# Mutating a nanobody against a CopY family repressor

The target is a CopY family transcriptional repressor from Caulobacteraceae.

Target sequence: MIDSLPRREREVFETLCRLETGATADVRAALADPLSDSAVRTLLVRLESKGLVERSPGAHGVVYRPAQATPRPSRSGPCAG

Starting nanobody, numbered sequentially along the chain: QVKLEESGGGLVQAGGSLRLSCAASGSTSSILLMGWFRQAPGKEREFVADILSNNGKTYYADSVKGRFTIYRDNYKNTVYLQMNSLKPEDTAVYYCNAIDESYPGDYWGQGTQVTVSS

This is the structural model for those sequences.
Amino acid sequence: MIDSLPRREREVFETLCRLETGATADVRAALADPLSDSAVRTLLVRLESKGLVERSPGAHGVVYRPAQATPRPSRSGPCAG
Amino acid sequence: QVKLEESGGGLVQAGGSLRLSCAASGSTSSILLMGWFRQAPGKEREFVADILSNNGKTYYADSVKGRFTIYRDNYKNTVYLQMNSLKPEDTAVYYCNAIDESYPGDYWGQGTQVTVSS
Repeated sequence: MIDSLPRREREVFETLCRLETGATADVRAALADPLSDSAVRTLLVRLESKGLVERSPGAHGVVYRPAQATPRPSRSGPCAG
Repeated sequence: QVKLEESGGGLVQAGGSLRLSCAASGSTSSILLMGWFRQAPGKEREFVADILSNNGKTYYADSVKGRFTIYRDNYKNTVYLQMNSLKPEDTAVYYCNAIDESYPGDYWGQGTQVTVSS
């Protein structure tokens, strides 16, 4: 559950929700409370291990996006905020 | 604490193959992910490939997809990078990377040089 996430993981997840998609650098640049590139990547990997984010192939490398718990074409979910 | 030791780098002709190894030692039971980054002279370090410990899912940079394969042993303490159809642009120092569940930090190896001659 998103409410049970550690604070910094929740912040990264919420930031990614606002961006919809982003590489590690995009997420880092958008964080209100800054972290290093390494810390952002670590948090994204933890979120991925919990099934909350996923990576997708991009034209210029790997990007992250929020994962869909139940696939739907037009999803508006807990990322609103 | 986790220690990472890379091996398998070297000089190879274009079109050739190499296999990199990264052995993890220490407190390895909570490793979430192991992978590889590389840094060419004058460039930023870039992602190459990684593999998740819990489900074995792999991801690759577009520049290496179809040529490189990441895999791990049954004990999840060693990760390998099979590099086929090597090109001069693959020349770089390759760094092993591990991410641990228990501590917020990355572990990095010292790097192994891969040089692909044209």

All structures and effects on binding described here are computed predictions, not laboratory measurements.

## 1. Tyr59Arg

Binder Tyr59, in CDR2, hydrogen-bonds to target Glu48 and rests against target Arg55. What happens with arginine in its place?

Result: The mutant scores far below the starting sequence, which remains the parent. No reliable binding pose emerges, perhaps because a positive charge sits poorly beside Arg55.

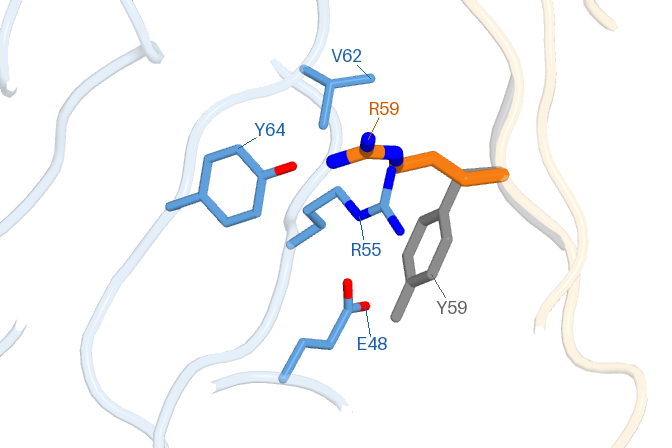
Tyr59Arg laid onto the earlier pose, with the old side chain gray, the new one orange, and target Glu48, Arg55, Val62 and Tyr64 blue. Each close-up shows one of several predicted models, with close polar atoms joined by dashes; only those that persist from model to model count as bonds in the text.

## 2. Leu52Phe

Leu52 in CDR2 lies against target Glu48. How does an aromatic ring fare here?

Result: The mutation is computed to be favorable and enters the parent sequence. Phe52 touches target Val45 as well as Glu48, suggesting that it fills the space better. Binder Leu32 gains contact with target Ser49, while binder Ile99 loses target Arg41.

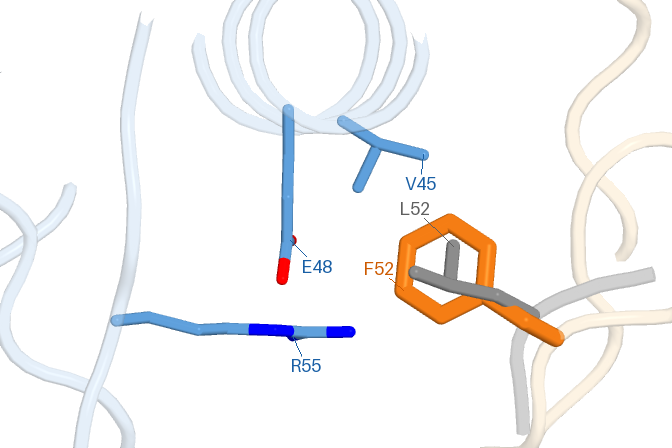
Leu52Phe with target Val45, Glu48 and Arg55.

## 3. Asp50Trp

Asp50 in CDR2 forms salt bridges with target Arg41 and Arg55. What if it becomes tryptophan?

Result: This scores far below the parent sequence and is dropped. The binder can no longer be placed with confidence; lost charge pairing and added bulk are both plausible causes.

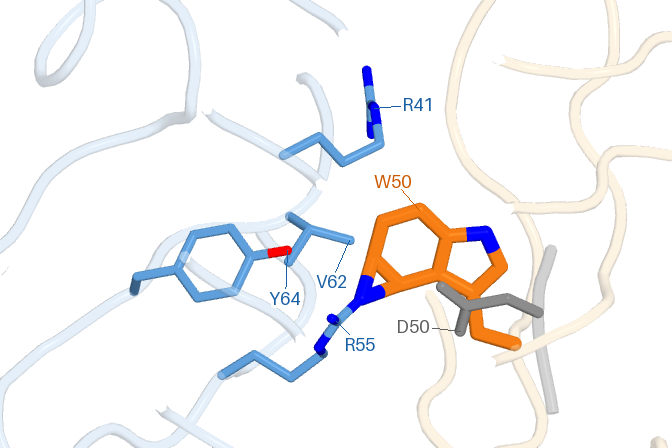
Asp50Trp with target Arg41, Arg55, Val62 and Tyr64.

## 4. Asp106Gln

In CDR3, Asp106 hydrogen-bonds to target Ser38. How does a longer, neutral amide compare?

Result: Glutamine is computed to be unfavorable, so aspartate stays. Gln106 hydrogen-bonds to target Ser38 and Arg41, but binder Tyr103 loses its backbone bond to target Arg46. The new bond may not repay the loss of negative charge near Arg41.

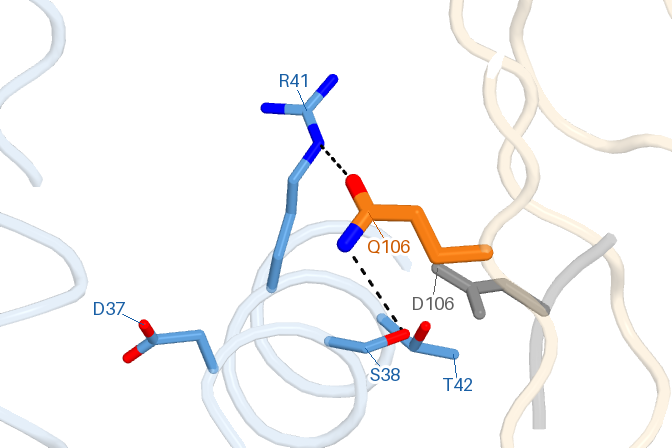
Asp106Gln with target Asp37, Ser38, Arg41 and Thr42.

## 5. Leu33Ile/Lys57Tyr

Leu33 in CDR1 sits against target Val45, and Lys57 in CDR2 grazes target Glu48. What follows from changing both?

Result: The pair scores far below the parent sequence and is discarded. Its pose is uncertain. Altered branching at position 33 or the lost lysine could be responsible, and this mutant cannot separate them.

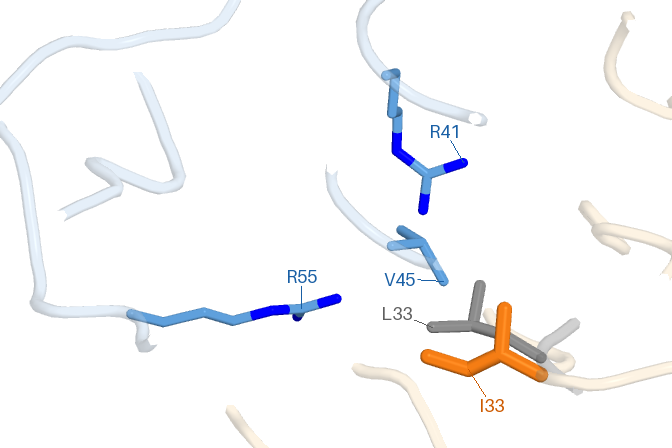
Leu33Ile with target Arg41, Val45 and Arg55.

## 6. Tyr59Lys

Binder Tyr59 now hydrogen-bonds to the backbone of target Arg55 and lies along Arg55, Ser56 and Pro57. Can lysine do that job?

Result: Lysine scores below tyrosine, which is retained. Lys59 keeps the backbone bond and the Arg55 contact but gives up Ser56 and Pro57. Its charge lies close to that of Arg55, so repulsion probably compounds the lost packing.

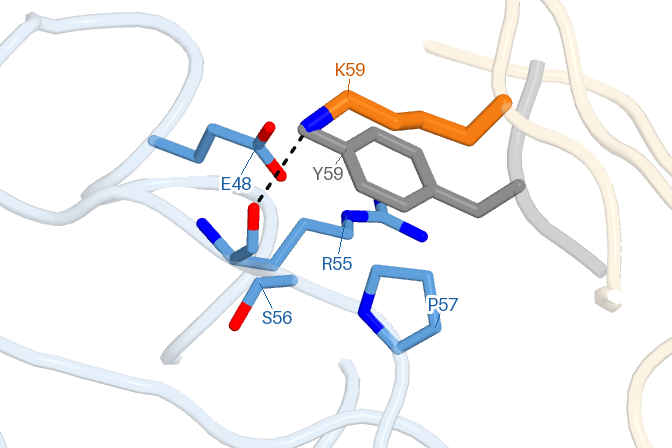
Tyr59Lys with target Glu48, Arg55, Ser56 and Pro57.

## 7. Asp106Glu

Return to binder Asp106 and its hydrogen bond to target Ser38. What does lengthening it do if the charge is preserved?

Result: The mutant scores above the parent sequence and replaces it. Glu106 keeps Ser38 and forms a salt bridge with target Arg41, which binder Ile99 touches again. Binder Asp50 loses its own bridge to Arg41, and binder Tyr103 its bond to target Arg46. Since similarly sized glutamine was unfavorable, reach and charge seem to matter together.

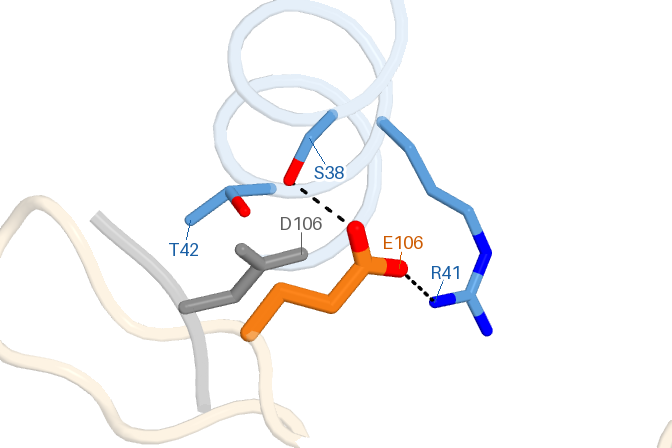
Asp106Glu with target Ser38, Arg41 and Thr42.

## 8. Ser102Asp/Pro104Leu

In CDR3, Ser102 only brushes target Arg46, and Pro104 has no consistent partner. What comes of replacing them together?

Result: The pair is computed to be favorable, and both carry forward. Asp102 stays marginal, while Leu104 settles against target Ala39, Thr42 and Leu43. Backbone hydrogen bonds form from binder Tyr103 and Gly105 to target Arg46 and Thr42, respectively. Nonpolar packing and a freer backbone may help, though neither mutation is tested alone.

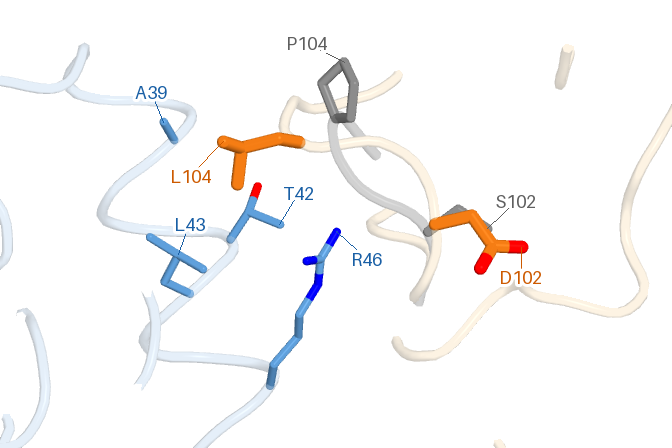
Ser102Asp/Pro104Leu with target Ala39, Thr42, Leu43 and Arg46.

## 9. Leu33Asn

Binder Leu33 contacts target Val45. Does a polar side chain of similar size suit this spot?

Result: Asparagine is computed to be strongly unfavorable and is rejected. The prediction finds no dependable pose. An amide facing valine would probably shed water without gaining a hydrogen bond.

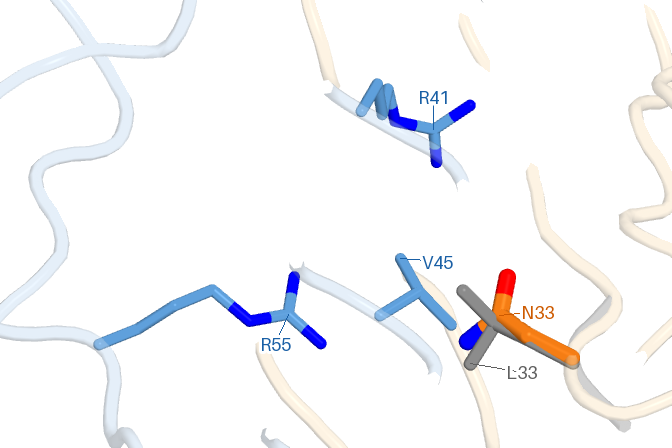
Leu33Asn laid onto the earlier pose, with target Arg41, Val45 and Arg55.

## 10. Asn54Arg

Asn54 in CDR2 makes no lasting contact with the target. What difference does a long, charged arginine make?

Result: The mutant scores about level with the parent sequence, which is kept. Arg54 only skims target Ser49, and binder Glu101 loses its backbone bond to target Arg46. The position appears peripheral.

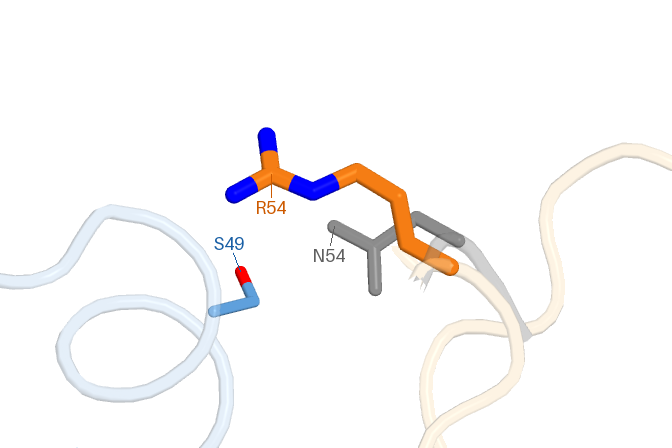
Asn54Arg with target Ser49.

## 11. Phe52Leu/Leu104Pro

Binder Phe52 covers target Val45, Glu48 and Ser49, while binder Leu104 meets target Ala39, Thr42 and Leu43. What if both revert?

Result: The reversion scores far below the parent sequence and is set aside. Leu52 touches only Glu48, and Pro104 has no stable contact. Binder Phe47 leaves target Val62, and the backbone bonds of binder Tyr103 and Gly105 disappear. Reduced packing is a likely cause, but each mutation's share is unknown.

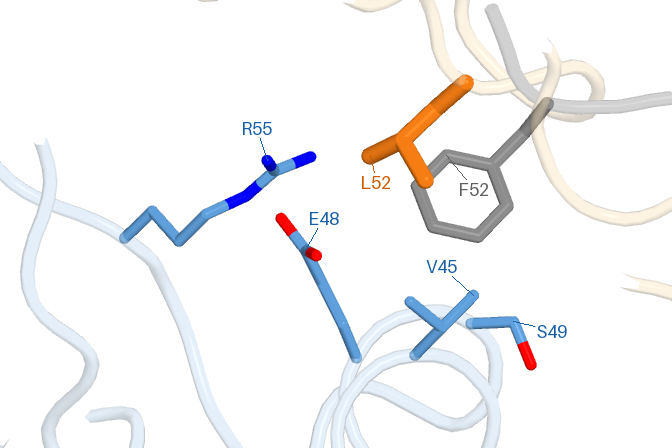
Phe52Leu with target Val45, Glu48, Ser49 and Arg55.

## 12. Asp50Gln

Binder Asp50 now forms its salt bridge with target Arg55. Can a neutral, polar residue stand in?

Result: The change is computed to be strongly unfavorable, and Asp50 stays. No convincing pose is found. With glutamine faring as poorly as tryptophan, missing charge looks a better explanation than bulk alone.

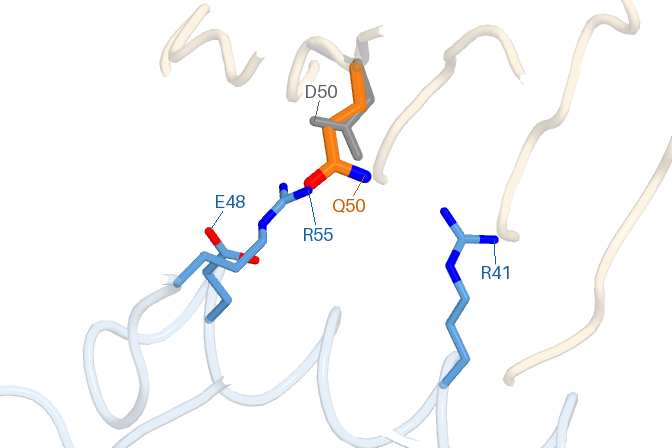
Asp50Gln laid onto the earlier pose, with target Arg41, Glu48 and Arg55.

## 13. Glu106Thr

Binder Glu106 hydrogen-bonds to target Ser38 and pairs with target Arg41. How does a short side chain with a hydroxyl compare?

Result: Threonine scores below glutamate and is not adopted. It makes only glancing contact with target Ser38, Arg41 and Thr42, apparently lacking both reach and charge.

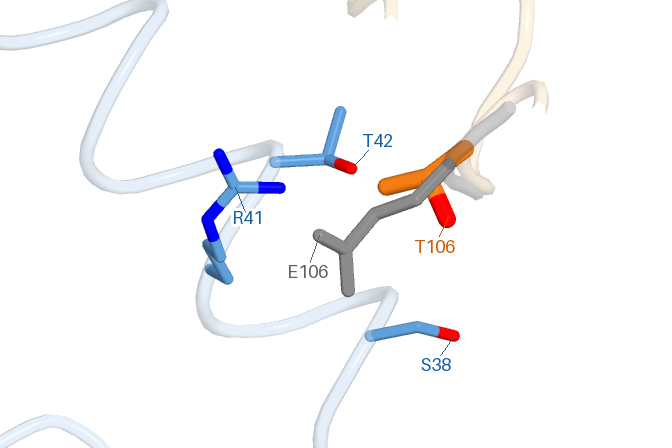
Glu106Thr with target Ser38, Arg41 and Thr42.

## 14. Phe52Arg

Binder Phe52 lies over target Val45, Ser49 and the acidic Glu48. What does a positive charge do here?

Result: Arginine scores far below the parent sequence, so Phe52 remains. Arg52 does form a salt bridge with Glu48, but the ring's packing is gone. That charge pair seems a poor exchange for covering the patch.

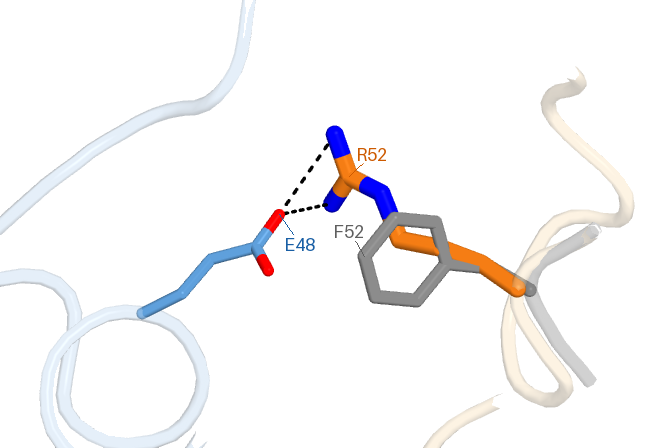
Phe52Arg with target Glu48, the old binder laid onto the new pose.

## 15. Asp100Leu

Asp100 in CDR3 hydrogen-bonds through its backbone to target Arg46. Does its side chain matter?

Result: Leucine is computed to be favorable and joins the parent sequence. Leu100 makes the same backbone bond, so the contacts leave the gain unexplained.

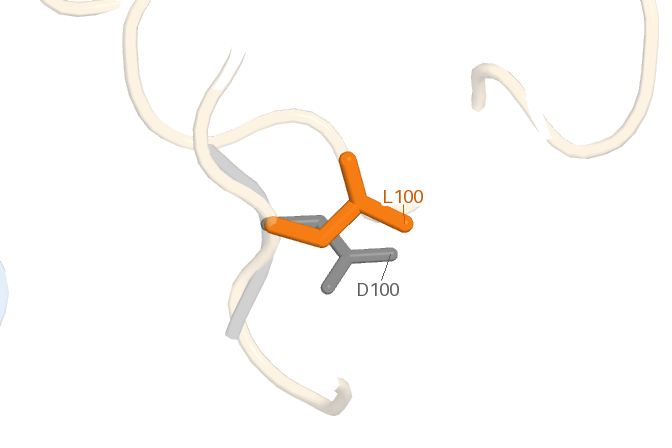
Asp100Leu, with no target residue near enough to draw.

## 16. Phe52Tyr/Glu106Trp

Binder Phe52 contacts target Val45, Glu48 and Ser49, and binder Glu106 bonds to target Ser38 and Arg41. How do larger aromatics fare at both sites?

Result: Together they score far below the parent sequence, and neither is kept. Tyr52 preserves the packing and adds hydrogen bonds to Glu48 and the Val45 backbone. Trp106 touches Ser38 and Arg41 without bonding. Binder Phe37 and Asn97 lose Arg41, and binder Asp62 loses target Pro57. Disruption around Arg41 may be the cost, but tyrosine's own effect is unknown.

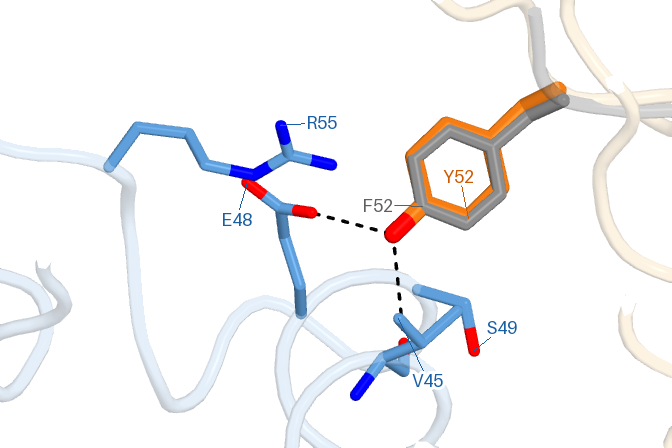
Phe52Tyr with target Val45, Glu48, Ser49 and Arg55.

## 17. Glu106Met

Binder Glu106 lies against target Ser38 and Arg41 as well as bonding to them. Can long, uncharged methionine take over?

Result: Methionine is computed to be strongly unfavorable, leaving glutamate in place. Met106 touches both residues and makes a backbone hydrogen bond with Ser38. Binder Asp50 regains its bridge to Arg41, while binder Asn97 and Ile99 lose that arginine. Length without charge again appears insufficient.

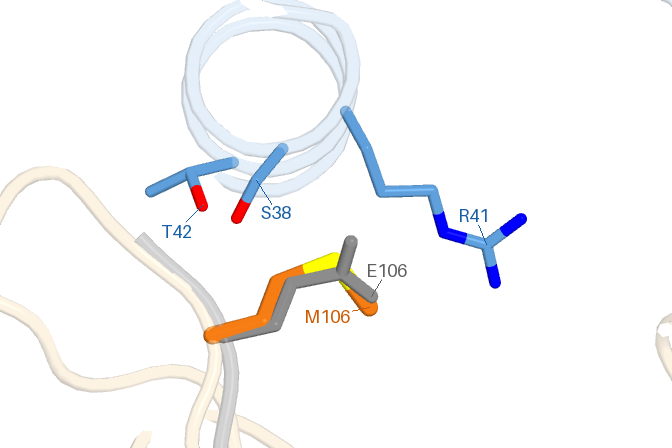
Glu106Met with target Ser38, Arg41 and Thr42.

## 18. Leu33Val/Gly105His

Binder Leu33 rests on target Val45, and the backbone of Gly105 in CDR3 bonds to target Thr42. What happens when the first shrinks and the second grows?

Result: The mutant scores far below the parent sequence and is dropped. The binder adopts a different pose, with Val33 against Thr42 and His105 lacking a regular partner. Either mutation could drive the shift.

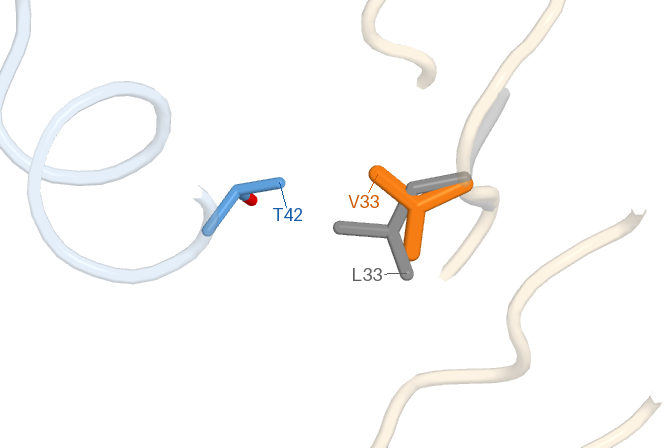
Leu33Val with target Thr42, the old binder laid onto the new pose.

## What the target wants from a binder

The best design carries Leu52Phe/Asp100Leu/Ser102Asp/Pro104Leu/Asp106Glu. It scores far above the start, and its interface is predicted with confidence.

Final sequence: QVKLEESGGGLVQAGGSLRLSCAASGSTSSILLMGWFRQAPGKEREFVADIFSNNGKTYYADSVKGRFTIYRDNYKNTVYLQMNSLKPEDTAVYYCNAILEDYLGEYWGQGTQVTVSS

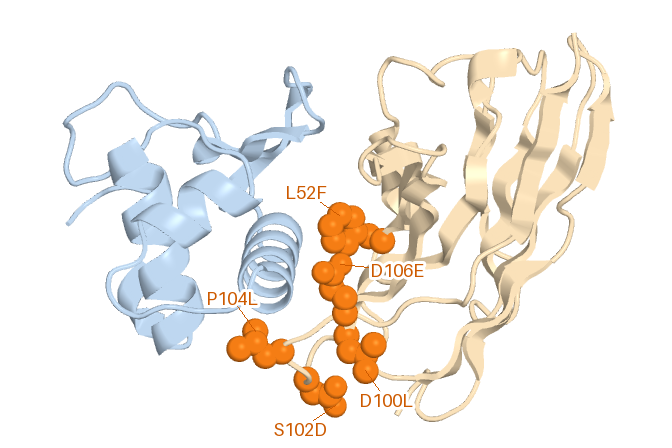
The final complex, with the target pale blue, the binder pale orange and side chains that differ from the start as orange spheres.

The predictions favor acids facing target Arg55 and Arg41: aspartate at binder position 50 for the former, and glutamate at 106 for the latter and nearby Ser38. Binder Phe37, Asn97 and Ile99 also surround Arg41, though none was varied.

They also favor nonpolar cover along the target's helical surface. Binder Leu33 meets target Val45, and binder Phe52 spans target Val45, Glu48 and Ser49. Binder Leu104 lies on target Ala39, Thr42 and Leu43, although its support comes only from paired mutations. Tyrosine at binder position 59 suits the strand around target Arg55. CDR3 holds target Arg46 and Thr42 through its backbone, so loop shape probably matters, while the preference for binder Leu100 remains unexplained.

In the binder, the predictions disfavor positive charge at 52 or 59, neutral residues at 50 or 106, and polar asparagine at 33. A new hydrogen bond or salt bridge should always be weighed against the packing or charge given up to make it.